Target: guanylate kinase from Bacteria candidate phyla, possibly one domain of the protein: MNKKGKLIVLSGPSGVGKTTICKEIIARRKDTVYSISATSRPKRRGEKNGREYFFLSQKEFKDWIEKDRFAEYAIVHGNFYGTPKEFLQENLKKGLNVLMDIDVQGAKKLMPQYPDGIYIFILPPDFDELKRRLLKRNTDDEKEIENRLKTANKELKFIEDYKYVVKNINLEDTVREILAIIEKEAG

Starting minibinder: MTIEEIAKEMIELAKKGDDEKLIDFMMSLSDDEVDKVLEEVYKIQKENDDEYAYIVYILLFLLKKMRNTKDEEKKRKRLRIMLMILM

The two are predicted to dock like this:
């Protein structure tokens, strides 16, 4: 097997529908597998190990950290979450793309490790609060505009490192746009 | 083109949704031209209550604040993302 697959990372705020978008991508690209995250949070009723997450004890998760078995990991709301390195590496070597939906902190940790990966940020349809602050015109002097831009720049900073930014207005158009990006980058 | 003509053309590009043409035009301005067009676009938006003039003003102001950034692709990306948010 000489052809290497590509890492595909989707990021965006909670509620933007990343899970649904990922399911649609996997359904339409059979050369692409989904990376299931590991977590230290307890399994909930109705969840299955190896479906929503690989559920590890805290001790087990920390053992994986010590053994360098995560490509990235973070603490989110008091629980560990991480990307299993072996699944990622093995499937890329097989020529399969590996799709994941992770937060911007995790994505930024992966970018230097996988610089040829496909990094897509999904803008929510309700980015209206930032838009509203920026477009409040009527009386602004130059100093007020500077302050608004400083605030906006902090919120935009995490998006800048993504090669692709897609505005999610509706599911089908968003999925088609992402599929077109994957086709361009990975064939 | 005069400063007034540049300002009006940028506002028209914003109204038409010609985003990449608008960004290209903004990136083509010298620092002195950016400063002068900023003042003219601000004047237009205050006098005419024109939302697109204000959008152009915000984008040019962002460009002005990026003067010390030498990475042109990064500048274009920041302008593009901001335009996507504002539109």
């Amino acid at each position: 097997m000489n052809k290497k697959g590509k890492l595909i990372v989707l990021s965006g705020p909670s509620g933007v529908g990343k899970t649904t978008i990922c399911k649609e991508i996997i359904a339409r690209r059979k050369d692409t597998v989904y990376s299931i995250s590991a977590t230290s949070r307890p399994k909930r009723r109705g969840e299955k190990n190896g479906r929503e997450y690989f559920f590890l004890s805290q001790k087990e998760f920390k053992d994986w950290i010590e053994k360098d078995r995560f490509a990235e990991y973070a603490i989110v709301h008091g629980n560990f979450y991480g990307t299993p390195k072996e699944f990622l590496q093995e499937n890329l070597k097989k020529g399969l793309n590996v799709l994941m939906d992770i937060d911007v902190q995790g994505a930024k940790k992966l970018m230097p490790q996988y610089p040829d990966g496909i990094y897509i940020f999904i803008l929510p349809p309700d980015f209206d609060e930032l838009k509203r602050r920026l477009l409040k015109r009527n009386t602004d002097d130059e100093k007020e505009i500077e302050n608004r831009l400083k605030t906006a720049n902090k919120e935009l900073k995490f998006i800048e490192d993504y090669k692709y930014v897609v505005k999610n207005i509706n599911l089908e158009d968003t999925v088609r746009e992402i599929l077109a990006i994957i086709e361009k980058e990975a064939g | 083109m005069t400063i007034e003509e540049i300002a009006k053309e940028m506002i028209e590009l914003a109204k038409k949704g010609d985003d990449e043409k608008l960004i290209d035009f903004m990136m083509s301005l010298s620092d002195d031209e950016v400063d002068k067009v900023l003042e003219e676009v601000y004047k237009i938006q205050k006098e005419n209550d024109d939302e697109y003039a204000y959008i152009v003003y915000i984008l040019l102001f962002l460009l002005k604040k990026m003067r010390n950034t030498k990475d042109e692709e990064k500048k274009r990306k920041r302008l593009r993302i901001m335009l996507m948010i504002l539109m």

None of these binders was made or assayed, and all structures and effects on binding are computed predictions.

## Round 1

Y54M+Y57F+R78Y changed two helices of the binder. In helix 4, Y54 had rested against the target's L135 and R137, and Y57 against its I145. In helix 5, R78 had formed a salt bridge with target E160.

The variant was far less likely to bind, by the model, and the starting design remained the reference. No reliable binding pose emerged, so there were no new contacts to interpret, and the drop could not be assigned to any one mutation.

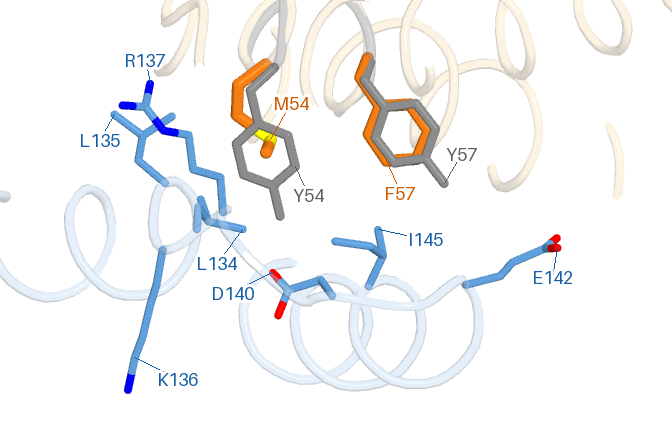
Y54M and Y57F overlaid on the reference pose near target L135, R137 and I145, with old side chains in gray, new ones in orange and target residues in blue. Dashes in these pictures mark polar contacts in a single prediction; the discussion ignores those that don't recur across predictions.

## Round 2

E51M+Y54L+R78K replaced E51, which only grazed target L135 and R137 from helix 4, along with Y54, which lay against both, and R78, the partner of target E160.

Predicted affinity was about the same, and the reference stayed. M51 and L54 both settled against the target's L135, while K78 preserved the positive charge and the salt bridge. Added nonpolar contact at L135 may have offset the tyrosine's lost contact with R137.

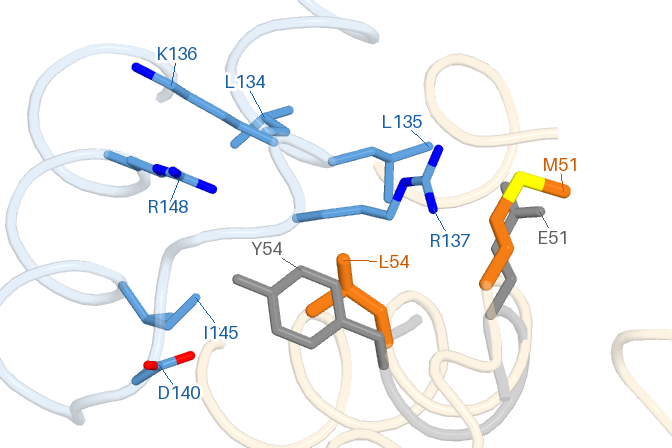
Y54L and E51M beside target L134, L135 and R137.

## Round 3

M84L altered a helix 5 residue whose side chain lay against target L123, V165 and K167, and whose backbone hydrogen-bonded to K167.

It performed on a par with the reference in silico and was not adopted. L84 lost the packing against the target's K167 but kept L123, V165 and the backbone hydrogen bond. Either hydrophobic side chain apparently covered this patch adequately.

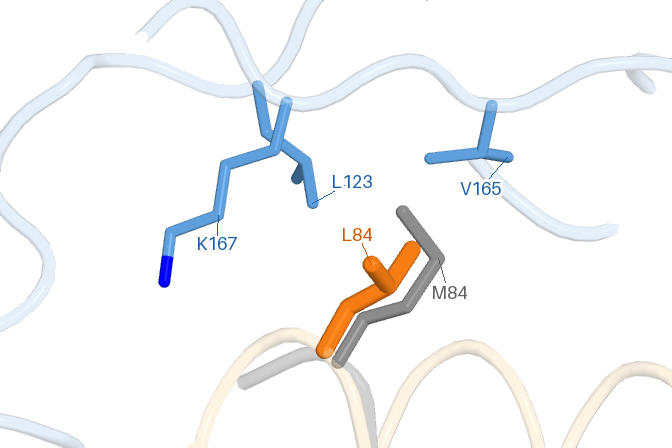
M84L with target L123, V165 and K167.

## Round 4

I85L swapped one isomer for another in helix 5, where I85 nestled among target F127, L130, K131 and L156.

The mutation was expected to leave affinity essentially unchanged, so I85 stayed. L85 reached only the target's F127 and L130. This mostly nonpolar pocket seemed to tolerate a different shape when the side chain remained hydrophobic.

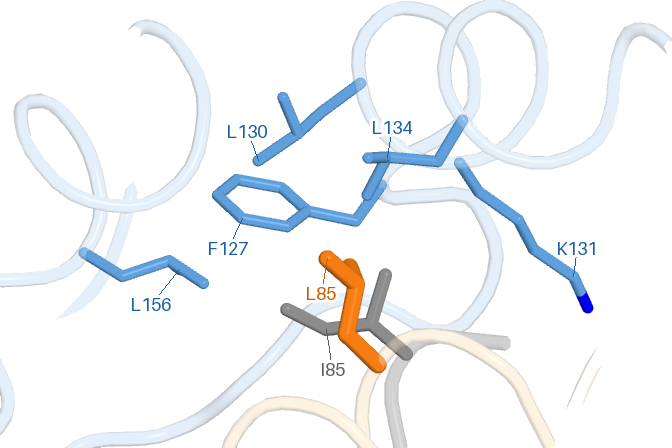
I85L among target F127, L130, K131 and L156.

## Round 5

L86A shortened a side chain near the end of helix 5 that had leaned on target L134 and L135.

By the model, the variant was about as likely to bind as the reference, which was retained. A86 merely brushed the target's K131 and L135. However, binder M82 gained contact with target L149 and A152, and binder M87 made a backbone hydrogen bond to target K131. These adjustments may have compensated for the missing leucine.

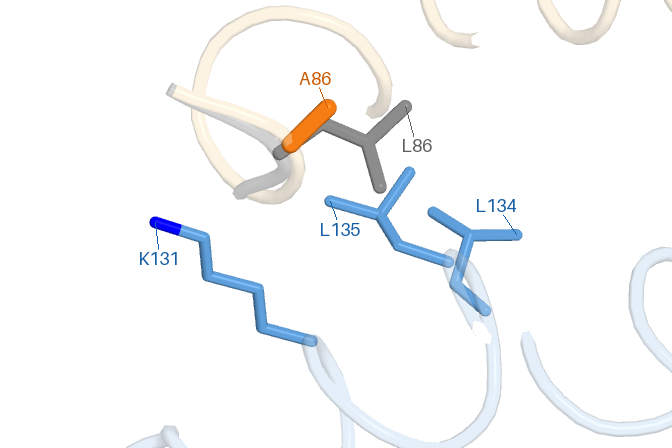
L86A next to target K131, L134 and L135.

## Round 6

F61T took an aromatic ring out of helix 4. F61 had spread across E142, I145, E146 and L149, along one face of a target helix.

Predicted affinity hardly moved, and F61 was kept. Of those target residues, T61 held only L149. The salt bridge from binder K65 to target E146 disappeared, as did the packing of binder R78 and I85 against target E160 and L156, respectively. Binder K77 gained a hydrogen bond to the backbone of target K163. The contacts did not explain why these losses cost so little.

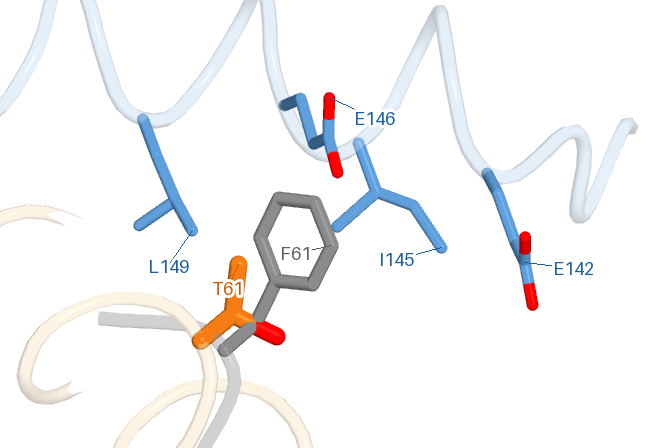
F61T facing target E142, I145, E146 and L149.

## Round 7

I85E put a carboxylate in place of the isoleucine held by target F127, L130, K131 and L156.

This variant underperformed the reference by a wide margin in silico and was discarded. The model could not place it on the target with any certainty. Since leucine had been tolerated, the likely problem was charge: a glutamate would have to shed water to enter a largely hydrophobic pocket, and the target's nearby K131 apparently could not make up for that.

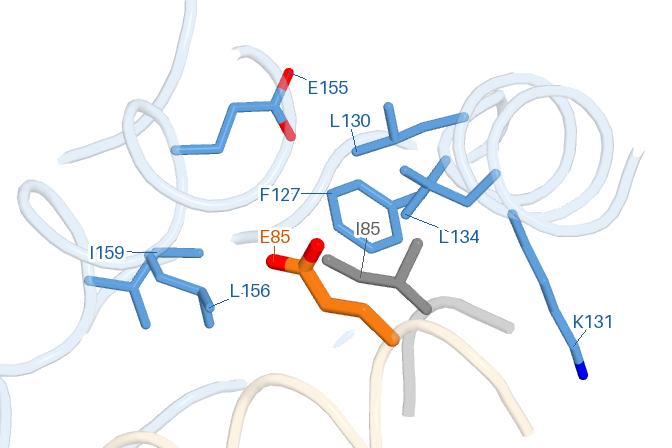
I85E with target F127, L130, K131, E155 and L156.

## Round 8

D49V+Y54G+K74N involved the loop residue D49, salt-bridged to target R137; Y54, lying against target L135 and R137; and K74 in helix 5, which had marginal contact with target E160.

No real change in affinity was expected, and the reference stood. V49 and G54 only skimmed the target's R137 and L135, respectively, and N74 made no lasting contact. Binder I85 lost touch with target K131, which formed a salt bridge with binder E51 instead. That new pair may have offset the losses, but neither the D49 charge nor the Y54 ring appeared indispensable.

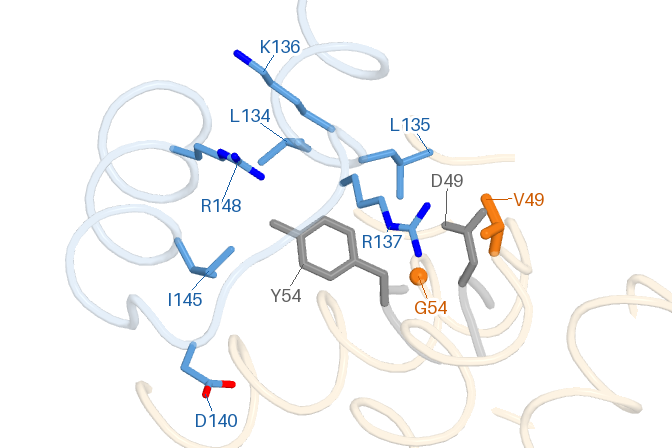
Y54G and D49V near target L135, R137 and D140.

## Round 9

L86N introduced an amide where the binder's leucine had met target L134 and L135.

Predicted affinity was much lower, so L86 was kept. No dependable pose was obtained. Alanine had been tolerated here, which made lost bulk an unlikely explanation. More plausibly, the polar amide was poorly accommodated beside the target's leucines, whose side chains offer no hydrogen bonds. Asparagine's weak helix propensity may also have contributed.

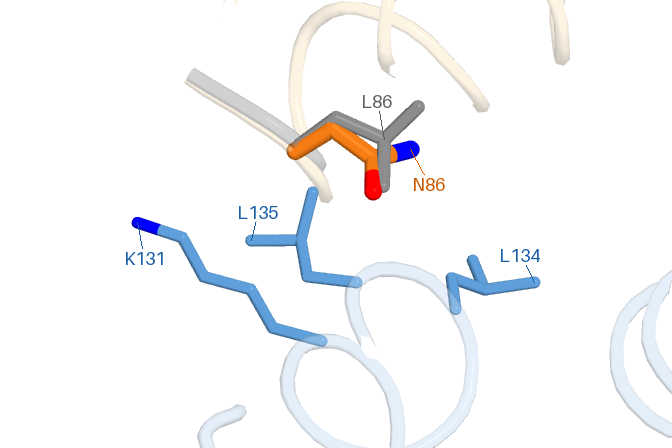
L86N beside target K131, L134 and L135.

## Round 10

K74R+R78N+I85K lay entirely in helix 5. K74 had been at the fringe of target E160, R78 had paired with it, and I85 had occupied the pocket lined by target F127, L130, K131 and L156.

The combination was expected to reduce affinity sharply and was dropped. It yielded no trustworthy complex. Given round 7, a charge at binder position 85 was the leading suspect, although the other mutations could have contributed.

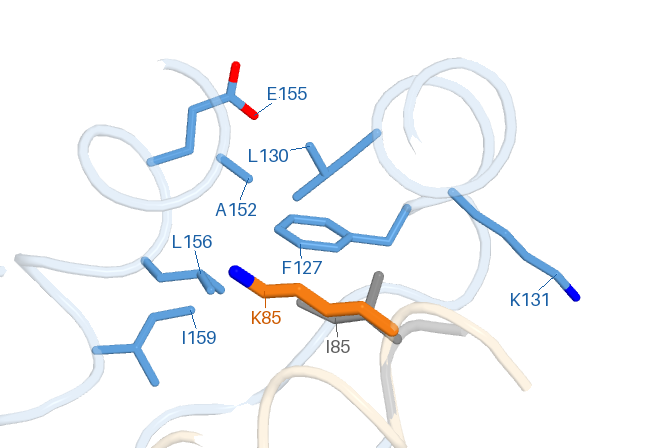
I85K overlaid on the reference pose among target F127, L130, K131 and L156.

## Round 11

Q45S shortened a polar side chain in helix 3 that made only glancing contact with target R137.

The variant outperformed the starting design in silico and became the reference. S45 was likewise only in light contact with the target's R137, so the contacts did not account for the gain. A smaller side chain might have left more room for the target loop carrying that arginine.

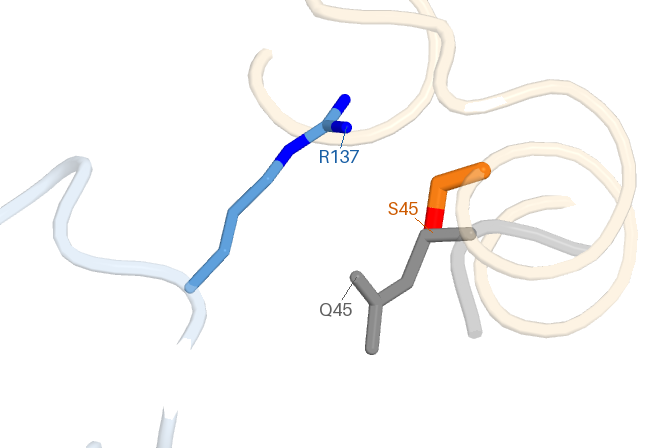
Q45S near target R137.

## Round 12

E51N+Y57F+K65M fell within helix 4. E51 had grazed target L135 and R137, Y57 had rested on target I145, and K65 had lain against target E146 and formed a salt bridge with it.

Predicted affinity was higher, and all three mutations joined Q45S in the reference. N51 brushed the target's R137, and F57 stayed on I145. M65 gave up the salt bridge but lay against both E146 and L149. Broader nonpolar coverage of this target helix was a plausible reason, though no mutation was isolated. Y57F had also been in round 1, so it was evidently not ruinous in every setting.

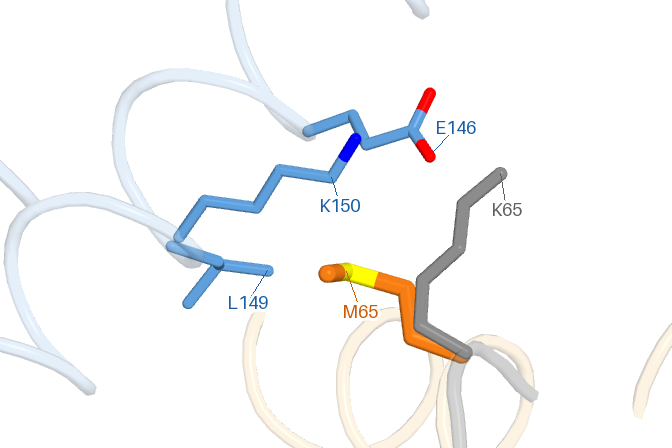
K65M against target E146, L149 and K150.

## Round 13

K16N removed a positive charge from binder helix 1, at a position with no persistent target contact.

The variant was neither more nor less likely to bind, by the model, and was set aside. N16 also stayed clear of the target, consistent with a site outside the interface.

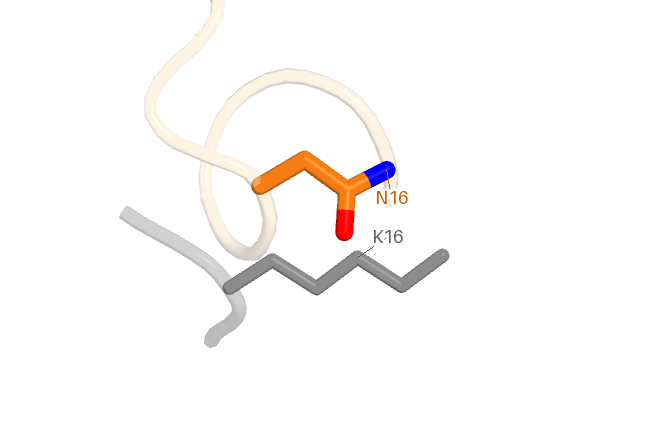
K16N, with no target residue near enough to be drawn.

## Round 14

D49S+F61M+R78P replaced D49 and R78, salt-bridged to target R137 and E160, respectively, and F61, which covered target E142, I145, E146 and L149.

The variant roughly matched the reference in silico and was not carried forward. Both salt bridges vanished, leaving S49 just within reach of the target's R137, and P78 of its N153 and E160. M61 kept its former partners except L149. Binder N48 gained a backbone hydrogen bond to target R137, and binder M65 reached target K150, perhaps in compensation. Since even helix-straining proline was tolerated at 78, losing that salt bridge alone seemed unlikely to explain rounds 1 and 10.

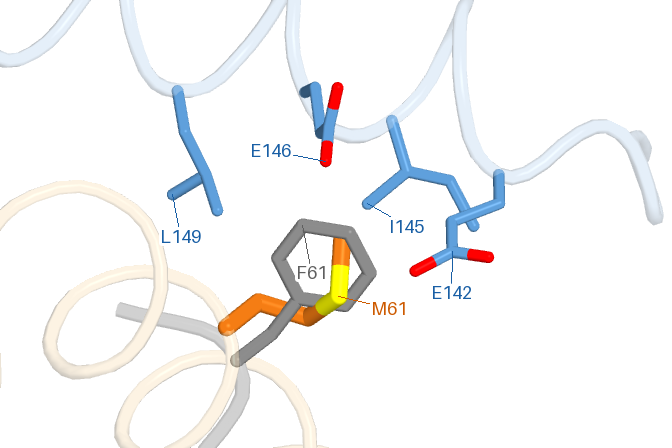
F61M along target E142, I145, E146 and L149.

## Round 15

L62V+M65Q+I81V acted on helices 4 and 5. L62 had lightly touched target L149 and N153, M65 had covered target E146 and L149, and I81 had sat against target I159 and V165.

The set was expected to reduce affinity, and the reference was unchanged. V62 now pressed against the target's L149. Q65 lay against E146 and hydrogen-bonded to it but lost L149, while V81 kept I159 and lost V165. Binder Y54 and R78 gained hydrogen bonds to the target's K136 backbone and N153, respectively. The new contacts apparently did not repay the hydrophobic contact lost at 65 and 81, though the individual effects could not be separated.

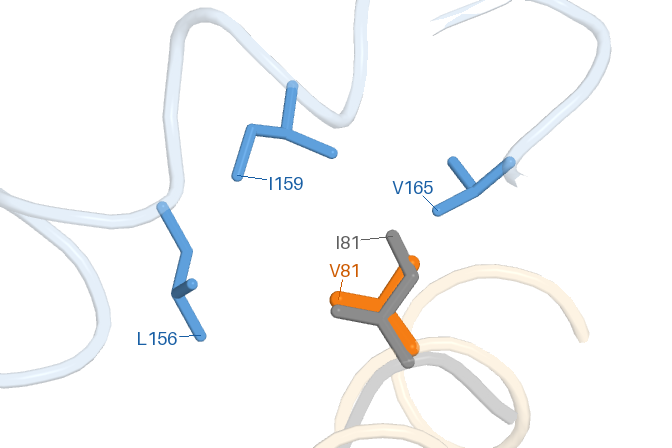
I81V with target L156, I159 and V165.

## Round 16

K77H changed a helix 5 lysine that, in the current reference, lay against target E160 and hydrogen-bonded to the backbone of target Y162.

The variant was more likely to bind, by the model, and became the reference. H77 kept those interactions and added a hydrogen bond to the target's E160 backbone and contact with its K163. A compact, less flexible imidazole may have suited this run of exposed backbone. K77 had made the same contacts in the starting design, however, so they were at best a partial explanation.

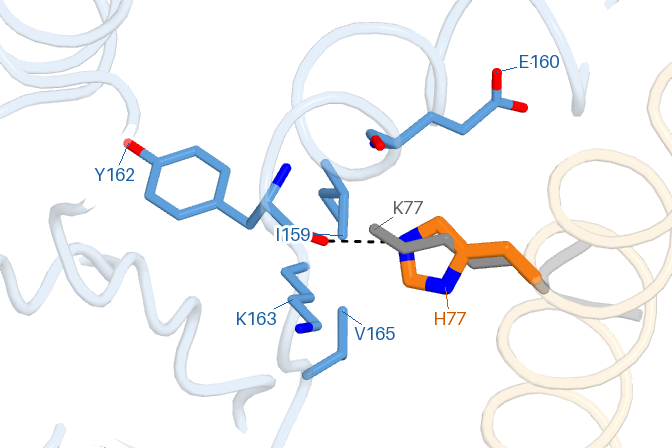
K77H beside target E160, Y162 and K163.

## Round 17

D31E+V34T+D49N combined mutations at D31 and V34, helix 3 residues with no stable target contact, with one at D49, the salt-bridge partner of target R137.

Predicted affinity was comparable, and the reference was retained. E31 and T34 remained off the interface, while N49 hydrogen-bonded to the target's R137. A neutral amide seemed an adequate substitute for the charge.

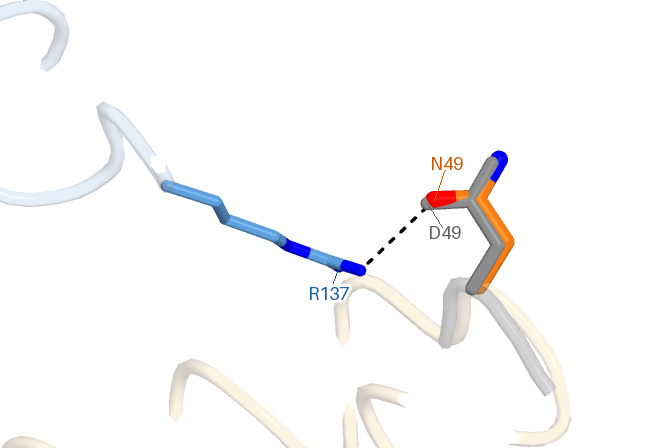
D49N with target R137.

## Final design

The best design was the round 16 reference, carrying Q45S+E51N+Y57F+K65M+K77H: MTIEEIAKEMIELAKKGDDEKLIDFMMSLSDDEVDKVLEEVYKISKENDDNYAYIVFILLFLLKMMRNTKDEEKKRHRLRIMLMILM

Its predicted affinity was far higher than the starting design's, and its interface was modelled with confidence. Helices 4 and 5 supplied the hydrophobic contacts. Target R137 was held by the binder's D49 salt bridge and by hydrogen bonds from N51 and the backbones of S45 and D50. Target D140 made a hydrogen bond with binder Y42 and a salt bridge with binder K46.

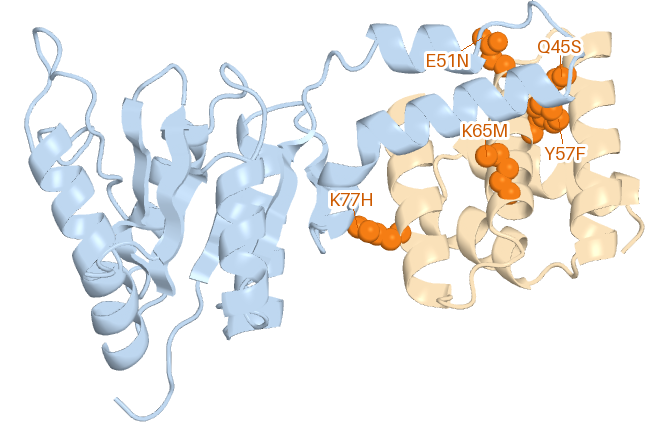
The whole final complex, with the target in pale blue, the binder in pale orange and the side chains that differ from the start as orange spheres.

## What the predictions favored

The predictions favored nonpolar side chains along binder helix 5: isoleucine or leucine at 85 for the target's F127 and L130 pocket, leucine or alanine at 86 near target L134 and L135, and methionine or leucine at 84 over target L123 and V165. The best design also kept M82 against target L134 and I81 against target I159 and V165. The clearest things to avoid were a charge at 85 and a polar amide at 86.

On binder helix 4, F57 and M65 facing target I145 and L149 were favored as part of a set with N51, whereas Q65 with V62 and V81 was disfavored. Single mutations supported serine at 45 near target R137 and histidine at 77 against the target backbone from E160 to Y162. Binder positions 49, 54, 61 and 78 accepted varied side chains, although M54 and Y78, and separately N78, appeared in strongly disfavored combinations. Overall, individual salt bridges were replaceable in the model, while keeping the target's hydrophobic patches matched with nonpolar side chains appeared to matter most.